# A minibinder against GfV-B16-ORF1

The target was GfV-B16-ORF1, an Ichnoviriform protein, of which the sequence below may represent a single domain.

Target sequence: MYCVVDVLGFKQSGEKFILKEFAMIIFDGETMKHWEFVVKPPYPFDNLLKEHQIMNLWMTRNVHGISWDSGTITHEESKPYIRKILKKARTIYVRGSEKKKWLQSVLGFSVHIVDLKKHECPSTMKLKELLGLTCAVDQYAMGFESAGENVKLIRRWMLQTNIIPESKENNCCRCPFSI

Starting binder, 67 residues: MSKEERRKKFDEFLEKYSEDERIFLQRMFDAWEEGNNAQLALLVEDSPDYLDYDAIVAFFALLDKLK

The site centred on a target helix bearing E51, H52, I54, M55 and W58, against which the binder laid its helix 4. Binder helix 3 ran from target W58 and N62 toward a more polar region around R95, S123 and E145, while target K11 and E15 bordered the start of binder helix 4.

All structures and outcomes came from computational prediction, not from an assay. Each candidate was made from the best design so far and compared with it, and every substitution was in the binder.

## Helix 3 and the target around S123 and N62

The first candidate carried L42→F/E45→G. Binder L42 had grazed target S123 and M125, while E45 had rested on target S123 and hydrogen-bonded to T124, near the like-charged E145. With these substitutions, predicted association deteriorated sharply, and no reliable bound arrangement emerged. Glycine may have destabilised the helix, or phenylalanine may have crowded the interface.

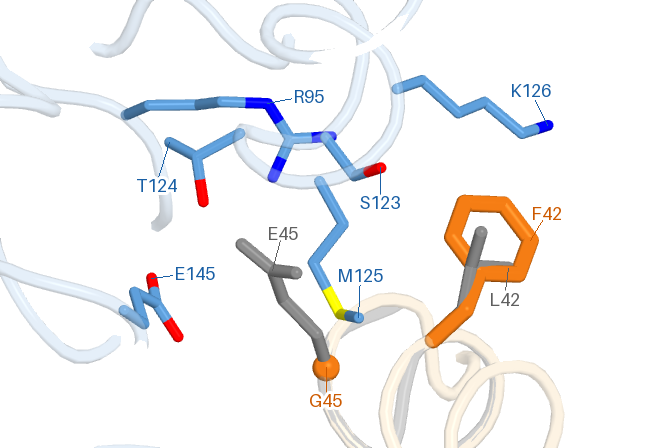
L42→F/E45→G laid onto the earlier pose near target S123, T124, M125 and E145, with old side chains gray, new ones orange and target residues blue. Each close-up shows one of several predicted models, with close polar atoms joined by dashes; a bond that most other predictions lack is treated as absent in the text.

Next came N37→S/A38→Q/A61→I. Binder N37 had lain against target W58 and hydrogen-bonded to N62, while A38 and A61 had just reached target M125 and E51, respectively. Predicted affinity was neither clearly raised nor lowered, and the starting design was kept. Binder S37 made only faint contact and Q38 no lasting one, but I61 settled against target E51 and binder D49 paired with target K118. Gains and losses may have cancelled.

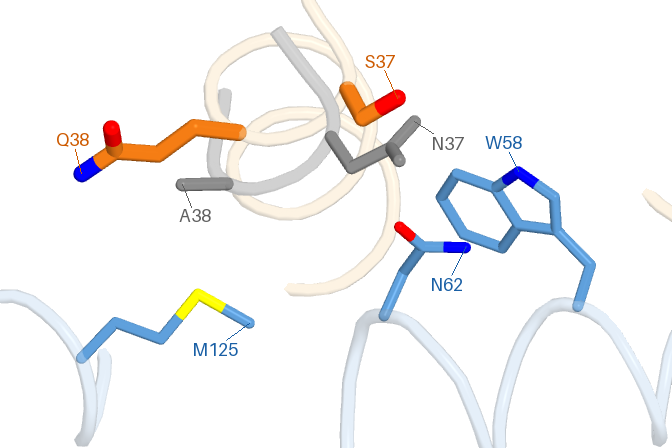
N37→S/A38→Q beside target W58, N62 and M125.

## Helix 4 along the target helix

The binder was then altered by I56→V/V57→L/F60→M. Its I56 had touched target M55, its V57 target E51 and H52, and its F60 target M55 and W58. The modelled grip was greatly loosened, and the binder could not be placed with confidence. All three replacements were hydrophobic, which suggested that shape mattered here, although no single one could be blamed.

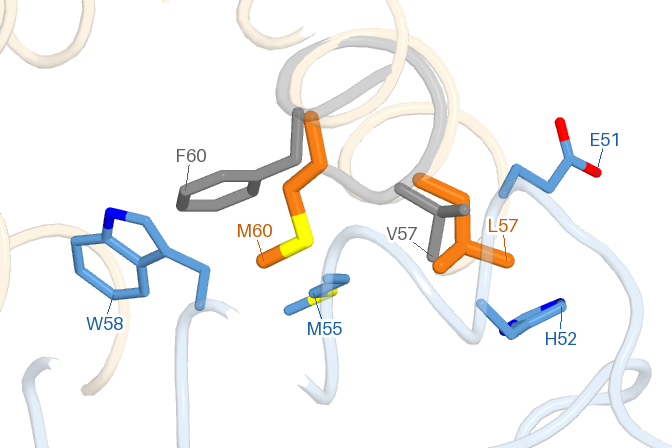
V57→L/F60→M laid onto the earlier pose, with target E51, H52, M55 and W58.

F60→Y/A61→D changed the ring lying on target M55 and W58 and the alanine skimming target E51. The direction of predicted binding was steeply downward, with no dependable docking geometry. An aspartate could have been repelled by target E51, and a tyrosine hydroxyl could have been costly to bury against nonpolar side chains.

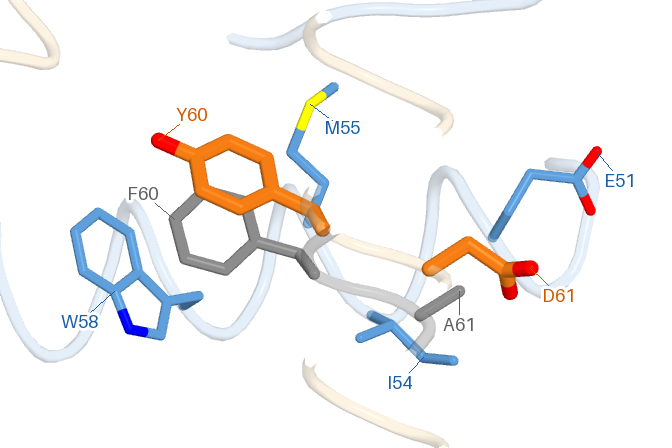
F60→Y/A61→D beside target E51, I54, M55 and W58.

D54→E lengthened an acidic side chain that had no persistent partner on the target. The calculation suggested essentially unchanged binding, and the substitution was not kept. Binder E54 only brushed target S13, G14 and H52. Elsewhere, binder D46 gained a salt bridge to target K117, while binder E45 lost its hydrogen bonds to target T124, so those bonds appeared dispensable.

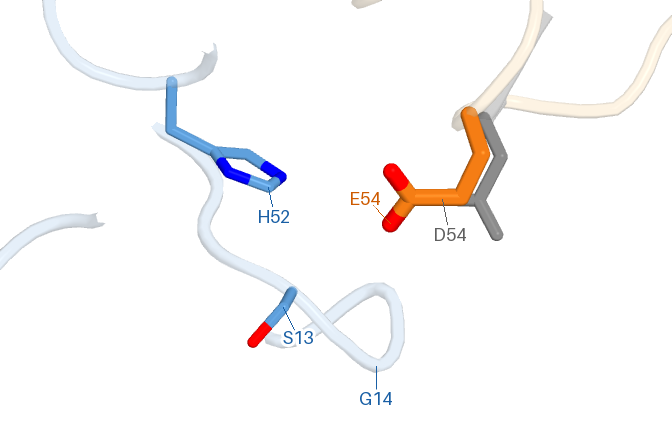
D54→E beside target S13, G14 and H52.

F60→E/A61→P again replaced the phenylalanine on target M55 and W58 and the alanine near target E51. The expectation from the model was much weaker binding, and no trustworthy complex formed. Glutamate would have brought charge to a hydrophobic patch, and proline, lacking a backbone amide hydrogen, tends to break helices. Either might have sufficed.

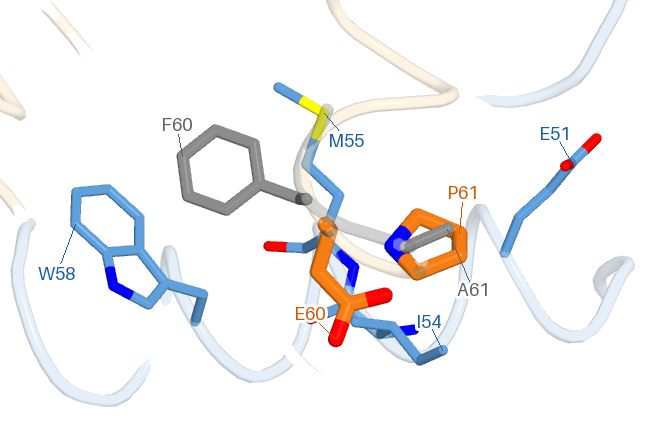
F60→E/A61→P laid onto the earlier pose, with target E51, I54, M55 and W58.

## Around target W58

L40→Y/A61→F put aromatic rings in place of a leucine resting on target W58 and the alanine at the edge of target E51. With this pair, computed association deteriorated severely, leaving the binder's placement uncertain. One or both rings may have been too bulky for the space between the proteins.

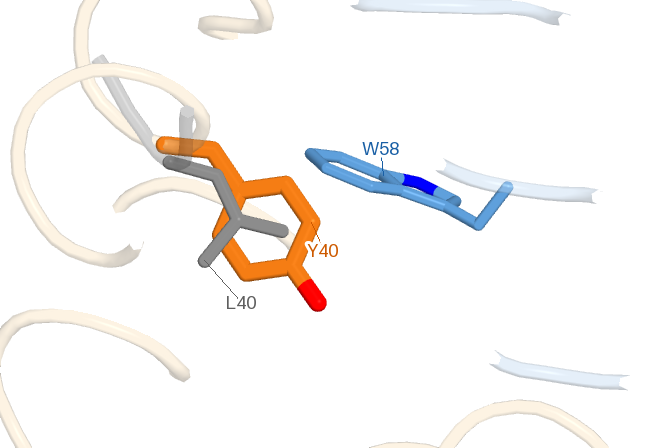
L40→Y laid onto the earlier pose, with target W58.

The next candidate, A41→I, enlarged a residue that had touched target W58 and M125. Relative to the starting design, still the best so far, predicted affinity was about level, and the substitution was dropped. Binder I41 met target W58, N62 and V63, but binder N37 lost its packing against target N62, as did binder E45 against target S123. The added bulk seemed merely to redistribute contacts.

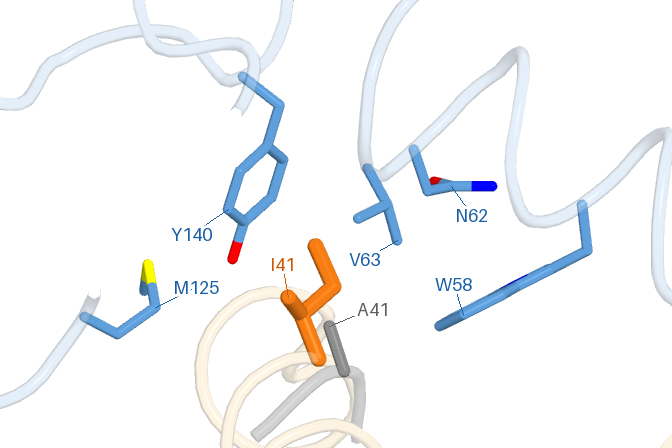
A41→I among target W58, N62, V63 and M125.

The binder was next altered by F60→I alone, at the position covering target M55 and W58. Its predicted grip was tightened, and this became the best design so far. Isoleucine kept both partners, while binder V57 gained target M55 and binder A61 closed on target E51, although binder N37 and A41 lost some packing. The compact, branched side chain may have let helix 4 seat more closely. Methionine, tyrosine and glutamate had been tried here only alongside other substitutions, so their individual effects remained unknown.

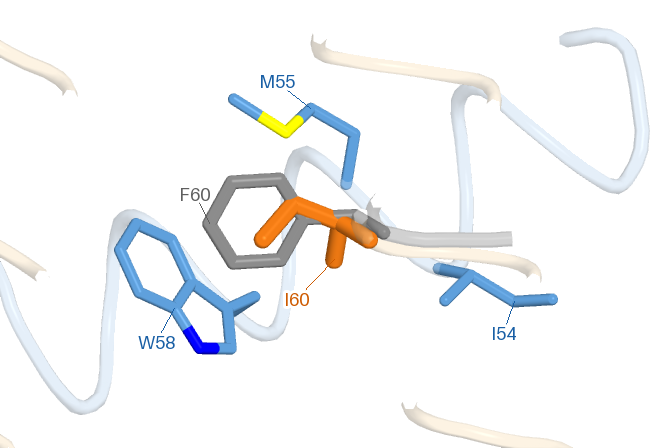
F60→I beside target I54, M55 and W58.

## The polar flanks

L42→H/Y53→S was made with I60 in place. In that design, binder L42 had lain against target M125 and K126, and binder Y53 against target K11 and M55. The direction of predicted binding was steeply upward, and both substitutions were carried forward. Binder H42 hydrogen-bonded to target S123, and binder S53 met target E15 through packing and a backbone hydrogen bond. Binder D52 and V57 also gained contact with target E15 and K11, respectively. Removing the tyrosine ring may have allowed a closer approach, despite bringing binder D54 near the like-charged target E15, but the histidine's share could not be separated.

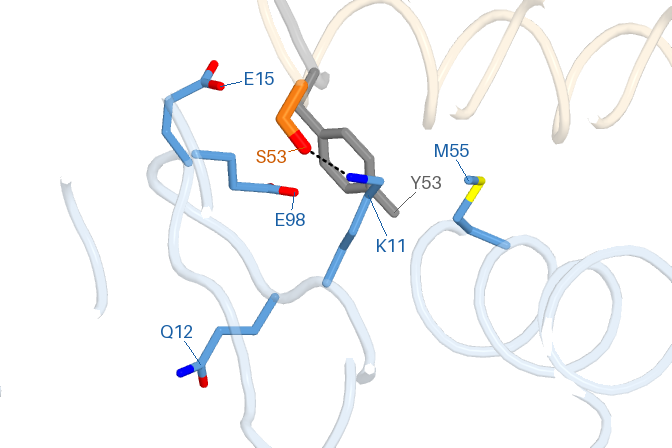
Y53→S among target K11, Q12, E15 and M55.

In A41→V/D49→E, the old alanine had touched target N62, and the old aspartate, in a loop, had hydrogen-bonded to target S97 near the acidic D115. Modelling suggested little change in binding, and neither was retained. Binder V41 added contact with target W58, while binder E49 still touched target S97 but without the hydrogen bond, possibly an even trade.

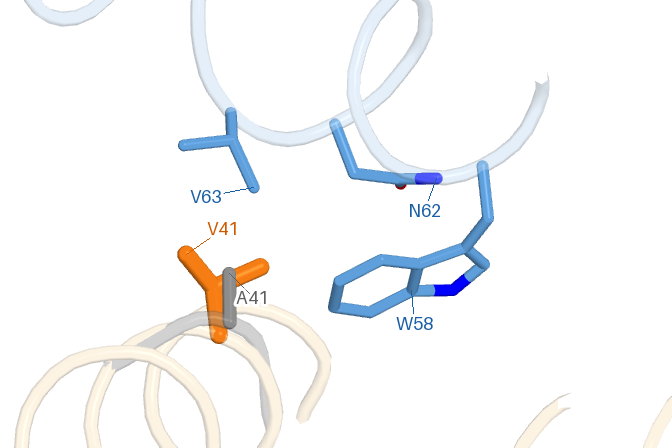
A41→V beside target W58, N62 and V63.

D46→Y/A61→K replaced a helix 3 aspartate salt-bridged to target R95 and K117, and the alanine resting on target E51. Binding was expected to weaken greatly. The binder adopted a different pose, with its Y46 against target E98 and its K61 lacking a steady partner. Loss of the salt bridges was a plausible cause, though the long lysine might also have disturbed the close fit at target E51.

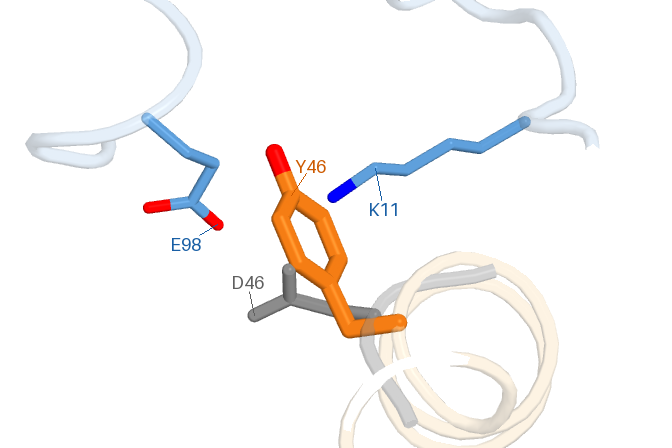
D46→Y with the old binder laid onto the new pose, near target K11 and E98.

## Helix 1

E15→K reversed the charge of the binder's own E15, a helix 1 residue with no lasting target contact. With this substitution, predicted association seemed to hold, and the best design so far stood. The lysine found no partner either, presumably because it lay too far from the target.

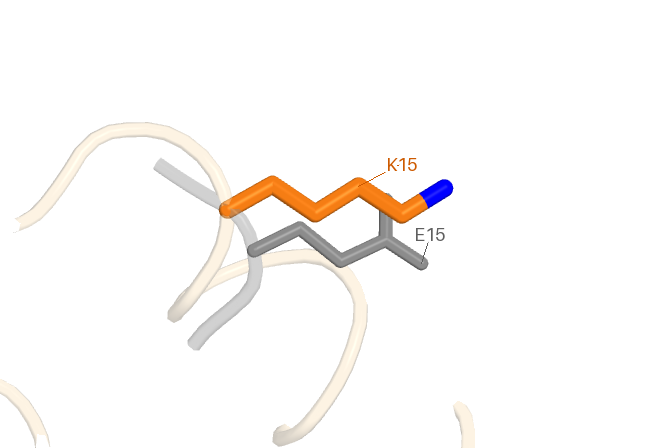
E15→K in the binder, with no target residue close enough to be drawn.

## Helices 3 and 4 and their connecting loop

Next came N37→M/E45→Q/D52→T. By then binder N37 only grazed target N62, binder E45 had no steady contact, and binder D52 lay against target E15, acid beside acid. Relative to the best design so far, predicted affinity was raised, and all three were kept. Binder M37 lay on target W58, Q45 touched target V63 and hydrogen-bonded to E145, and T52 stayed against target E15, although binder H42 lost its bond to target S123. Neutralising two acids near target glutamates probably eased repulsion, but the methionine's packing could also have contributed.

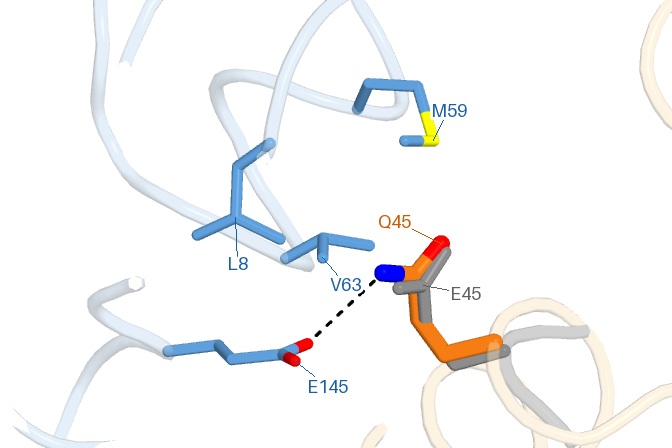
E45→Q among target L8, M59, V63 and E145.

The binder was then altered by V57→L/A61→V. Its V57 had nestled among target K11, E51, H52 and M55, and its A61 against target E51. The modelled grip stayed about as it was, and the pair was not adopted. Binder L57 touched target Q12 and M55, and V61 kept target E51. Binder D54 gained contacts with target S13 and G14, perhaps offsetting those lost by binder S53 and I56.

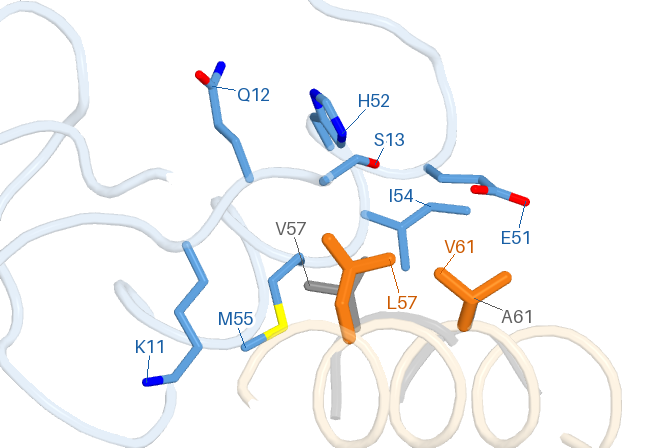
V57→L/A61→V among target K11, Q12, E51, H52 and M55.

## The interface as a whole

The best design overall combined N37→M/L42→H/E45→Q/D52→T/Y53→S/F60→I. It was predicted to bind far better than the start, through a confidently modelled interface.

Final binder: MSKEERRKKFDEFLEKYSEDERIFLQRMFDAWEEGNMAQLAHLVQDSPDYLTSDAIVAFIALLDKLK

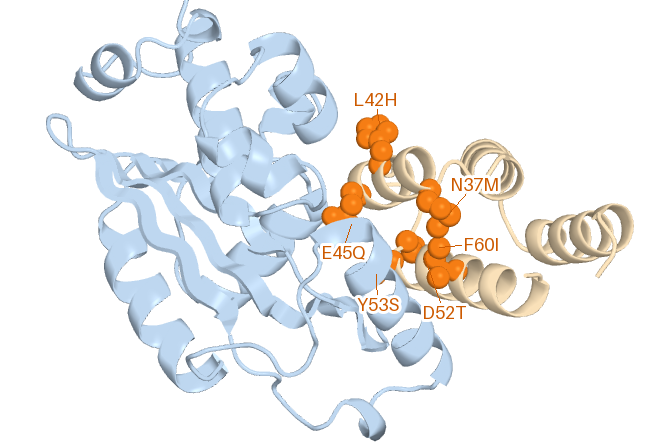
The whole final complex, with the target pale blue, the binder pale orange and side chains that differ from the start as orange spheres.

The predictions favoured a closely fitted hydrophobic centre, with binder M37, L40 and V44 on target W58, binder I56 and V57 on target M55, and binder I60 spanning both. Isoleucine at position 60 was the only gain traced to a single substitution. Binder positions 41 and 61 tolerated alanine, valine or isoleucine.

Around that centre, they favoured matched polar groups: binder D46 paired with target R95 and K117, and binder D49 with target S97 and K118. Neutral side chains at binder positions 45 and 52, facing target E145 and E15, a small serine at 53 and histidine at 42 all belonged to favoured combinations.

The changes to avoid were seen only in combination, so each remained a suspect: charge or a hydroxyl-bearing ring at binder position 60, large aromatics at 40, 42 or 61, charge at 61, loss of the acid at 46, and glycine or proline within the contacting helices.